Engineer: The target is a bacterial ribbon-helix-helix domain-containing protein, with this sequence: MSKTIERVQTGIRIEKRLLKVLKGLAEHLDMSVGDLIEGIALHSFENQPPFSKETLAKIEQLKSVYDLELSAQDSHTFKEPDGGGDL

The starting minibinder is: SKEKEEKFKRLLFRNYVKSHSEQAKEAGLSYEEFVKKKAKEKSFKTLDIFIELVKTFLKMKTGFSEKERKLQKKLLKIFEKARAEKEAAAQ

Predicted complex (target, then binder):
């Protein structure tokens, strides 16, 4: 028996190229973007890699197609143009 | 599987075209002008990735229209020229 869950819809702001890569990967894996994000988050919480070597290679191709050059080292240090400052 | 691999290659190519068509429109450039401009900005590593990727598209016997194949050949020439110019400038 699969687990029963409740999902909610919320708005988030995500770097635009990253979102395109996530959407392309979700389509490739035959899942929703929500399913993908949940899987990445749960794997990360358990310090478990979510993707096989083969999937990582496809992610690199998607990143190249959408010009995503940001890396994990860049996270939480992003800056937005003039109209996007929060802090 | 081979079927899943070909589906992914179609996804990559069509999303590339859609994304760069949208960016070209926003920049006020033709598609070709925009792609040439972007190719000049890419590293050797990124250009090599694109060149190999487009070569894999061209090896597919089915899954792309004649119009798509013509664009793939044009993209390959653009990326190869950009790589050659970058190599010459680095010497």
């Amino acid at each position: 028996m699969s687990k029963t869950i409740e999902r909610v819809q919320t708005g988030i702001r995500i770097e635009k190229r990253l979102l395109k890569v996530l959407k392309g990967l979700a389509e490739h894996l035959d899942m929703s973007v929500g399913d993908l994000i949940e899987g990445i988050a749960l794997h990360s919480f358990e310090n478990q890699p979510p993707f096989s070597k083969e999937t990582l290679a496809k992610i690199e191709q998607l990143k190249s197609v959408y010009d995503l050059e940001l890396s994990a080292q860049d996270s939480h240090t992003f800056k937005e143009p003039d109209g996007g400052g929060d802090l | 599987s081979k079927e899943k691999e070909e589906k992914f290659k179609r996804l990559l190519f069509r999303n590339y075209v859609k994304s760069h068509s949208e960016q070209a429109k926003e920049a006020g450039l033709s598609y070709e002008e925009f792609v040439k401009k972007k190719a000049k900005e890419k590293s050797f590593k990124t250009l090599d990735i694109f060149i190999e990727l487009v070569k894999t598209f061209l090896k597919m016997k089915t899954g792309f229209s004649e119009k798509e194949r013509k664009l793939q050949k044009k993209l390959l020439k653009i990326f190869e020229k950009a790589r050659a110019e970058k190599e010459a400038a680095a010497q």

Analyst: All structures and binding outcomes here are computed predictions, and none has been measured.

Engineer: The first mutant is K4F. In binder helix 1, Lys4 rests against the target's His28. How well does this mutant bind?

Analyst: Probably about as well as before, by prediction, so the start remains the working design. Phe4 still meets His28, while the binder's His20 gains a hydrogen bond to target Asp67 and its Ile49 reaches target Gln61. Either a ring or lysine's hydrocarbon stem seems able to cover the histidine.

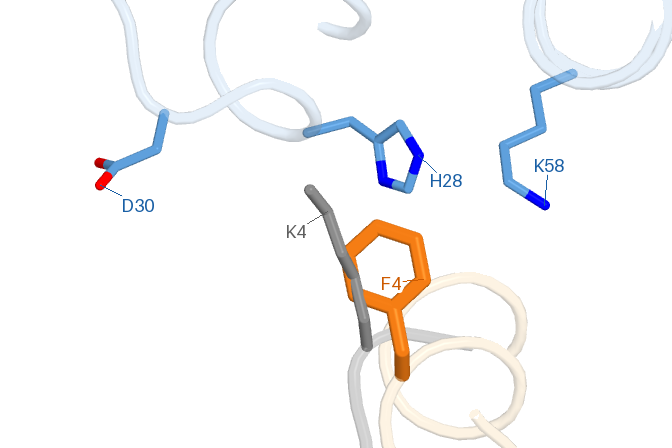
Close-up of K4F with target His28, Asp30 and Lys58, showing the old side chain in gray, the new one in orange and target residues in blue. The close-ups each come from a single predicted structure, whose polar contacts are dashed; the description keeps to bonds found in a majority of the models.

Engineer: Lys7, on the same helix, forms a salt bridge with Asp30 in a target loop. What is the effect of K7Q?

Analyst: Neutral in the prediction, and Lys7 stays. Gln7 has no lasting contact with the target, which suggests that the lysine's bridge contributes little, as is common for ion pairs exposed to water.

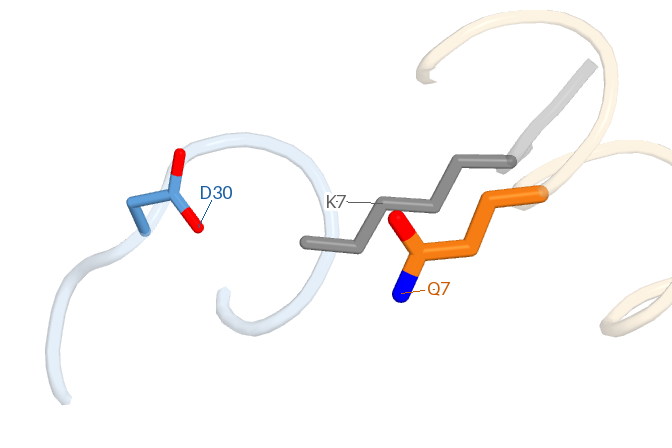
Close-up of K7Q with target Asp30.

Engineer: Binder Glu5 pairs with target Lys58, and Leu53 in binder helix 3 leans on target Gln61. Does E5Y+L53I strengthen or weaken the complex?

Analyst: It is predicted to do neither, so the pair is set aside. Tyr5 loses the salt bridge and finds no steady partner, while Ile53 keeps Gln61. Among other shifts, binder Phe8 and Lys9 also reach Gln61, which may offset the loss.

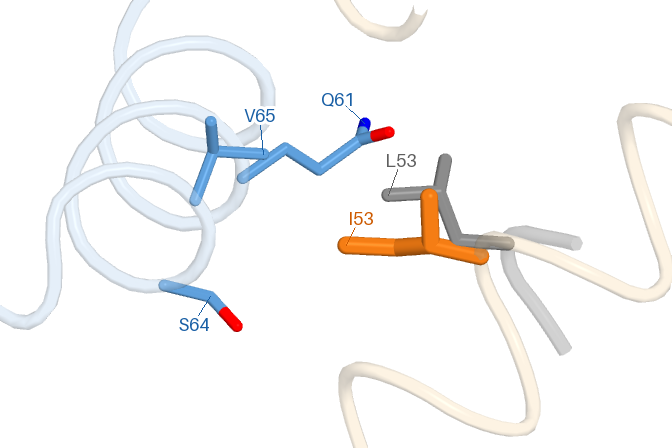
Close-up of L53I with target Gln61, Ser64 and Val65.

Engineer: In binder helix 1, Leu12 nestles against target Gln61, Leu62 and Val65, and Tyr16 also touches Val65. How well does L12Y+Y16W bind?

Analyst: Probably less well, according to the prediction, and neither substitution is kept. The mutant cannot be placed reliably on the target, so its contacts are unknown. Larger rings may crowd the surface around Val65, but either substitution could be responsible.

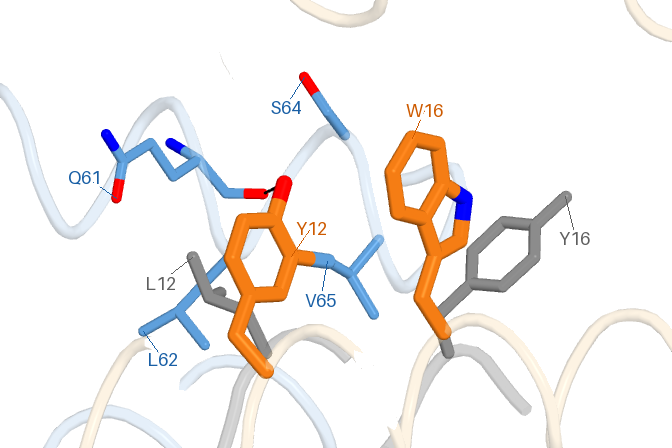
Close-up of L12Y+Y16W with target Gln61, Leu62, Ser64 and Val65.

Engineer: Leu11 in binder helix 1 lies over Gly24 and Glu27 of a target helix, and binder Leu53 meets target Gln61. What does L11F+L53A do to binding?

Analyst: The computed effect is neutral, leaving the working design unchanged. Phe11 touches target Gly24 and Leu62, and Ala53 only grazes Gln61. Binder Lys42 and Lys45 gain salt bridges to target Glu69 and Glu60, and binder Ile49 meets Gln61. Leucine's bulk at 53 may be dispensable, unless these gains mask a cost.

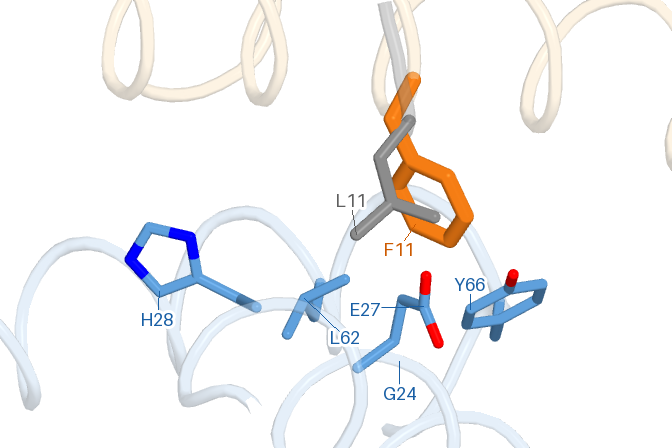
Close-up of L11F with target Gly24, Glu27, His28, Leu62 and Tyr66.

Engineer: Binder Lys7 pairs with target Asp30, and Phe50 in helix 3 covers target Ser64 and Val65. Is the complex stronger or weaker with K7R+F50L?

Analyst: It is predicted to be far stronger, and this becomes the working design. Arg7 keeps the bridge, and Leu50 touches only Ser64. Binder His20, Lys45 and Ile49 gain contacts with target Asp67, Glu60 and Gln61, respectively. The smaller leucine may let helix 3 settle better, or arginine may pair better with aspartate. Neither is isolated, and those added contacts also appear in neutral mutants, so they don't fully explain the gain.

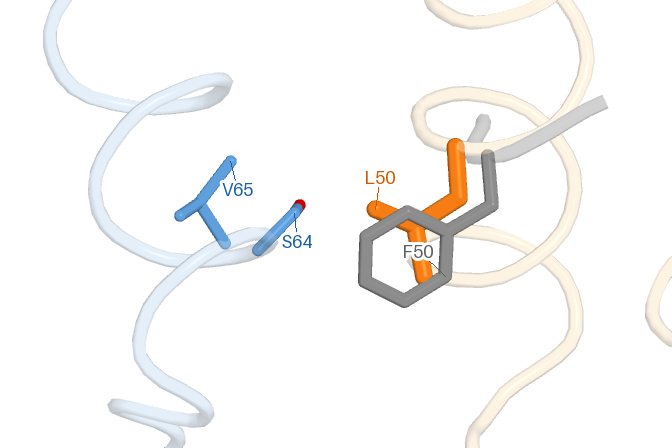
Close-up of F50L with target Ser64 and Val65.

Engineer: Binder Leu11 now rests on target Glu27, and Lys42, in a binder loop, bridges to target Asp67. How does L11Y+K42E fare?

Analyst: It is expected to bind better, and both substitutions carry forward. Tyr11 lies against target Gly24, Leu62 and Tyr66, hydrogen bonding to the last. Binder Lys4 gains polar contacts with target His28 and Asp30, and binder Gln23 with Asp67. Glu42 sits near the target's similarly negative Asp67 and Glu69, which looks unfavorable, but the two substitutions' effects can't be separated.

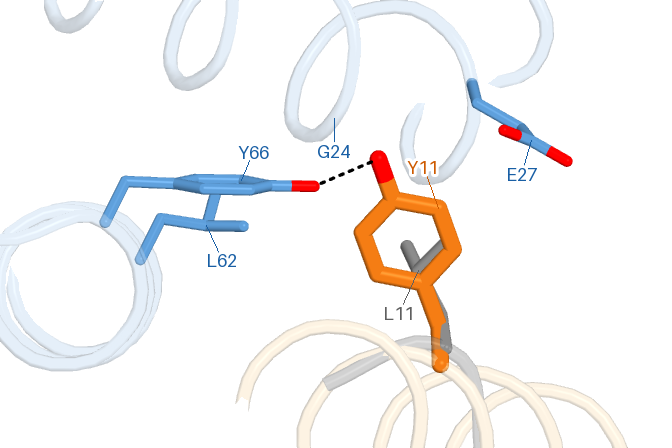
Close-up of L11Y with target Gly24, Glu27, Leu62 and Tyr66.

Engineer: Ile49 in binder helix 3 presses against target Gln61. What is the effect of I49N?

Analyst: Negative, as modelled, so Ile49 stays. Asn49 hydrogen bonds to target Ser64 instead, while binder Tyr11 and Gln23 lose their hydrogen bonds to the target. Asparagine must shed water to make its bond, and that probably fails to repay the lost nonpolar packing.

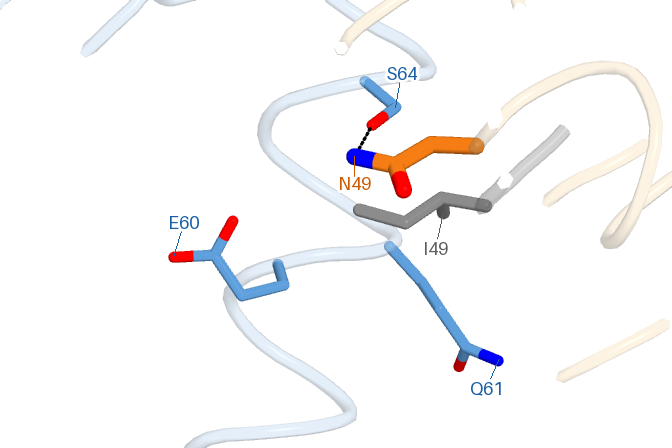
Close-up of I49N with target Glu60, Gln61 and Ser64.

Engineer: Lys38 in binder helix 2 lies along target Asp67 and forms a salt bridge with it, while Leu53 touches target Gln61. Does K38I+L53I strengthen or weaken the complex?

Analyst: It greatly weakens the predicted complex and is dropped. Neither isoleucine holds a steady target contact, and binder Tyr11 and Gln23 again lose their hydrogen bonds. Since L53I is tolerated alongside E5Y, losing the positive charge beside Asp67 is the likelier cause, though that comparison involves a different background.

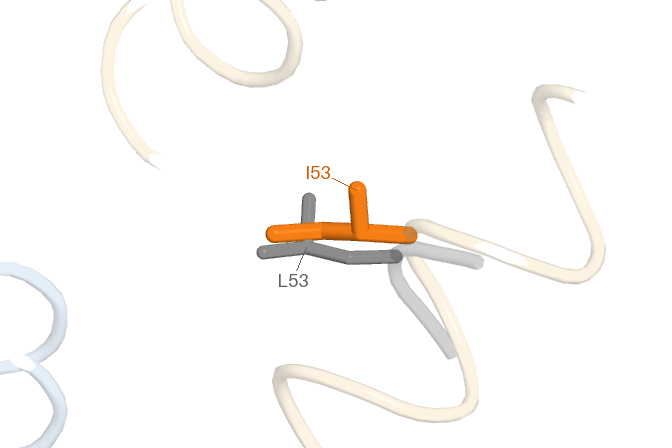
Close-up of L53I, with the old binder laid onto the new pose.

Engineer: Binder Leu50 sits against target Ser64, and Leu53 against target Gln61. After L50A+L53E, how well does the binder bind?

Analyst: Much less well, the prediction suggests, so both leucines remain. Ala50 falls short of the target, and although Glu53 still meets Gln61, binder Ile49 no longer does. Shortening one side chain and charging another plausibly spoils the nonpolar face of helix 3.

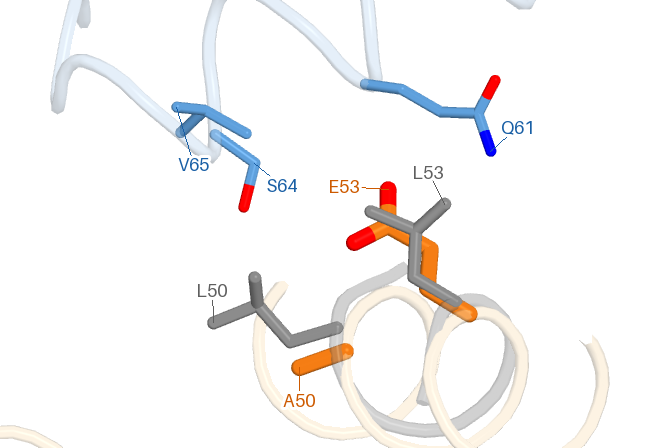
Close-up of L50A+L53E with target Gln61, Ser64 and Val65.

Engineer: Asn15 in binder helix 1 touches target Tyr66 and hydrogen bonds to it. What is the effect of N15G?

Analyst: Positive for predicted binding, and Gly15 joins the working design. It only brushes target Val65 and Tyr66, but binder Ser19 now rests on Tyr66. Binder Tyr11 gives up its contact with target Leu62 and its hydrogen bond to Tyr66. Removing the side chain may let the helices fit more closely, outweighing the lost bonds and glycine's usual cost to helix stability.

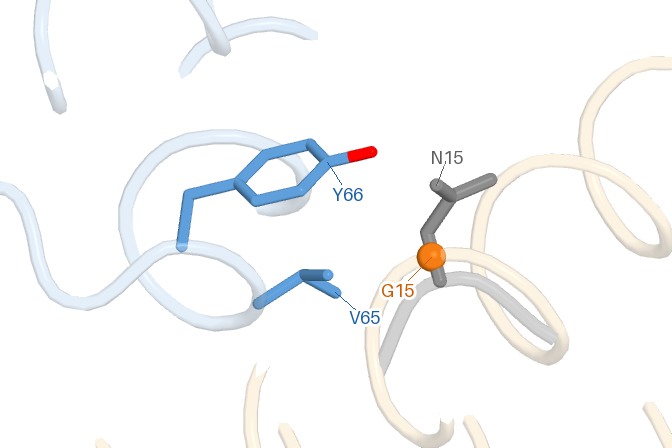
Close-up of N15G with target Val65 and Tyr66.

Engineer: Phe8 in binder helix 1 sits among target His28, Lys58 and Leu62. Does F8D make the complex stronger or weaker?

Analyst: Weaker, by prediction, so Phe8 is retained. Asp8 touches and hydrogen bonds to His28 but misses the other two, and binder Glu5 loses its bridge to Lys58. A short, charged side chain is probably a poor substitute for a ring spanning this largely nonpolar patch.

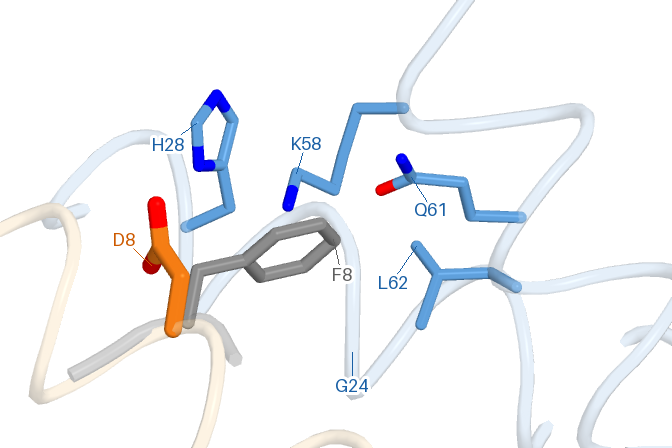
Close-up of F8D with target His28, Lys58 and Leu62 among the residues drawn.

Engineer: K4R+F8K replaces that same ring, along with binder Lys4, which touches target His28, hydrogen bonds to its backbone and pairs with target Asp30. How well does it bind?

Analyst: It is expected to bind far less well and is not kept. Arg4 retains only the Asp30 bridge. Lys8 engages His28 and Asp30, leaving target Lys58 and Leu62, and binder Leu12 loses target Gln61. New salt bridges form elsewhere but apparently can't compensate. Together with F8D, this points to the missing ring, although K4R may contribute.

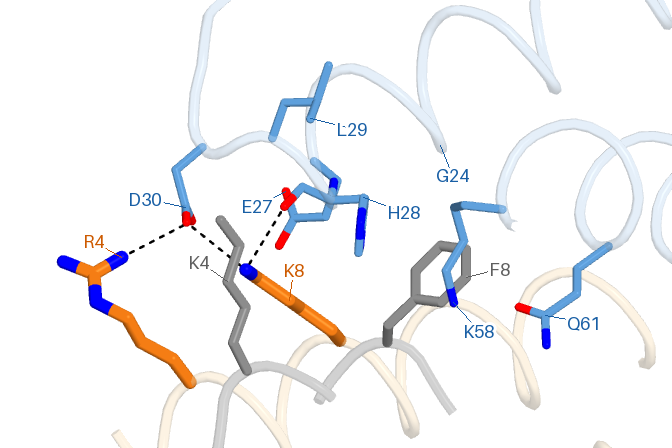
Close-up of K4R+F8K with target residues including Glu27, His28, Asp30 and Lys58.

Engineer: Binder Tyr11 now lies over target Gly24 and Glu27. What effect does Y11N have?

Analyst: A neutral one, as computed, so Tyr11 stays. Asn11 makes only glancing contact with target Glu27 and Tyr66. With Gly15 in place, at least, a large side chain at 11 seems to add little.

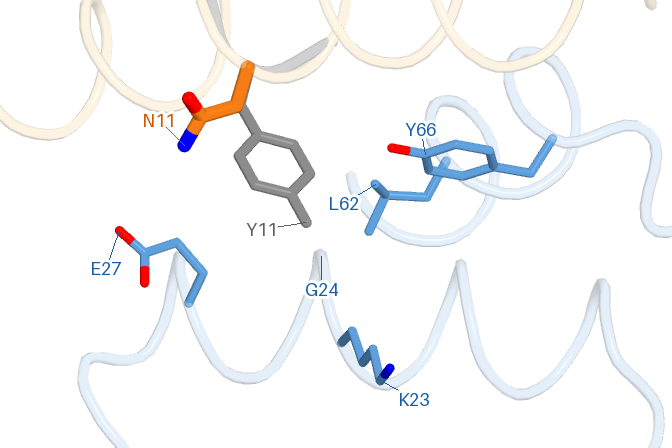
Close-up of Y11N with target Lys23, Gly24, Glu27, Leu62 and Tyr66.

Engineer: Binder Gly15 just skims target Val65 and Tyr66. Does G15Y strengthen or weaken the complex?

Analyst: It weakens the modelled complex greatly, and glycine stays. Tyr15 lies against Tyr66, but binder Ser19 loses that residue, while binder Leu12 and Gln23 lose target Gln61 and Asp67. The ring probably wedges the surfaces apart.

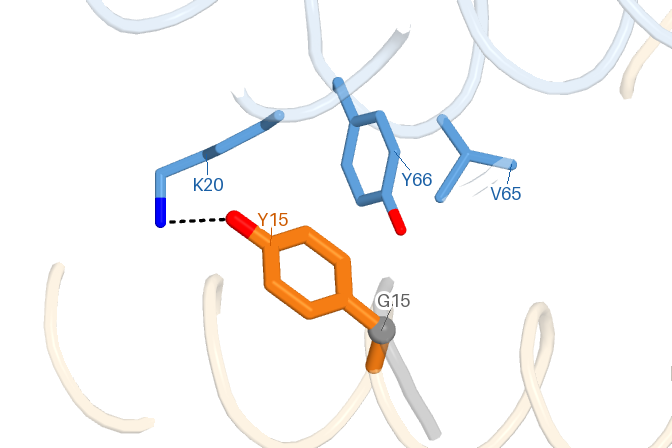
Close-up of G15Y with target Lys20, Val65 and Tyr66.

Engineer: G15L puts leucine in the same spot, facing target Val65 and Tyr66. How well does that bind?

Analyst: Far less well than the working design, by prediction, so it is dropped. Leu15 meets Tyr66, but binder Arg7, Leu12 and Gln23 lose target Asp30, Val65 and Asp67, respectively. Polar, aromatic and aliphatic side chains all trail glycine here, which suggests that space is the constraint.

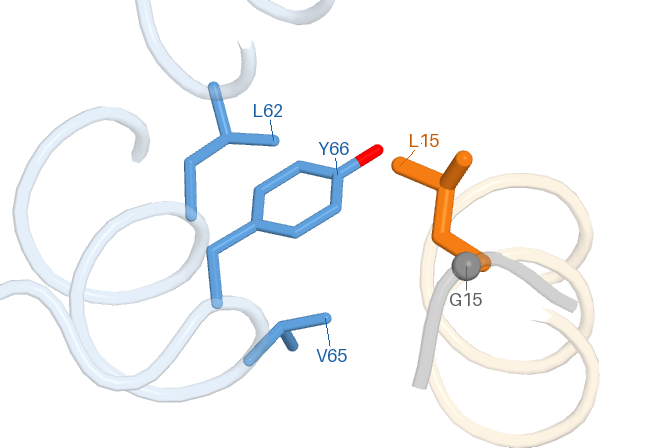
Close-up of G15L with target Leu62, Val65 and Tyr66.

Engineer: Which design ranks best overall?

Analyst: The one carrying K7R+L11Y+N15G+K42E+F50L. It is predicted to bind far better than the start, with a confidently modelled interface. Its sequence is: SKEKEERFKRYLFRGYVKSHSEQAKEAGLSYEEFVKKKAKEESFKTLDILIELVKTFLKMKTGFSEKERKLQKKLLKIFEKARAEKEAAAQ

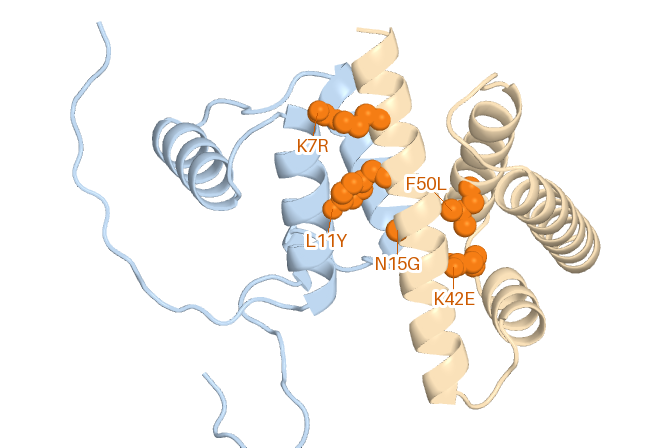
The whole final complex, with the target in pale blue, the binder in pale orange and the side chains that differ from the start as orange spheres.

Engineer: What does this target want from a binder?

Analyst: The predictions favor close nonpolar packing on target His28 and the helical stretch from Lys58 to Tyr66. On binder helix 1, that means a ring like Phe8, glycine at 15, and Leu12 and Tyr16 rather than a bulkier pair. On helix 3, they favor medium aliphatic side chains, especially Ile49 and Leu50, against target Gln61 and Ser64. Binder positions 11 and 53 appear more tolerant.

Around that core, the favored design sets Lys4 and Arg7 against target Asp30, Lys45 against target Glu60, and Lys38 against target Asp67, which also receives hydrogen bonds from binder His20 and Gln23. These charges seem unequal in value, with Lys38 probably worth protecting and Lys4 replaceable in the starting design. The predictions argue against bulk at 15, a charge in place of Phe8, and trading the nonpolar face of helix 3 for small or polar residues, even when a new hydrogen bond results.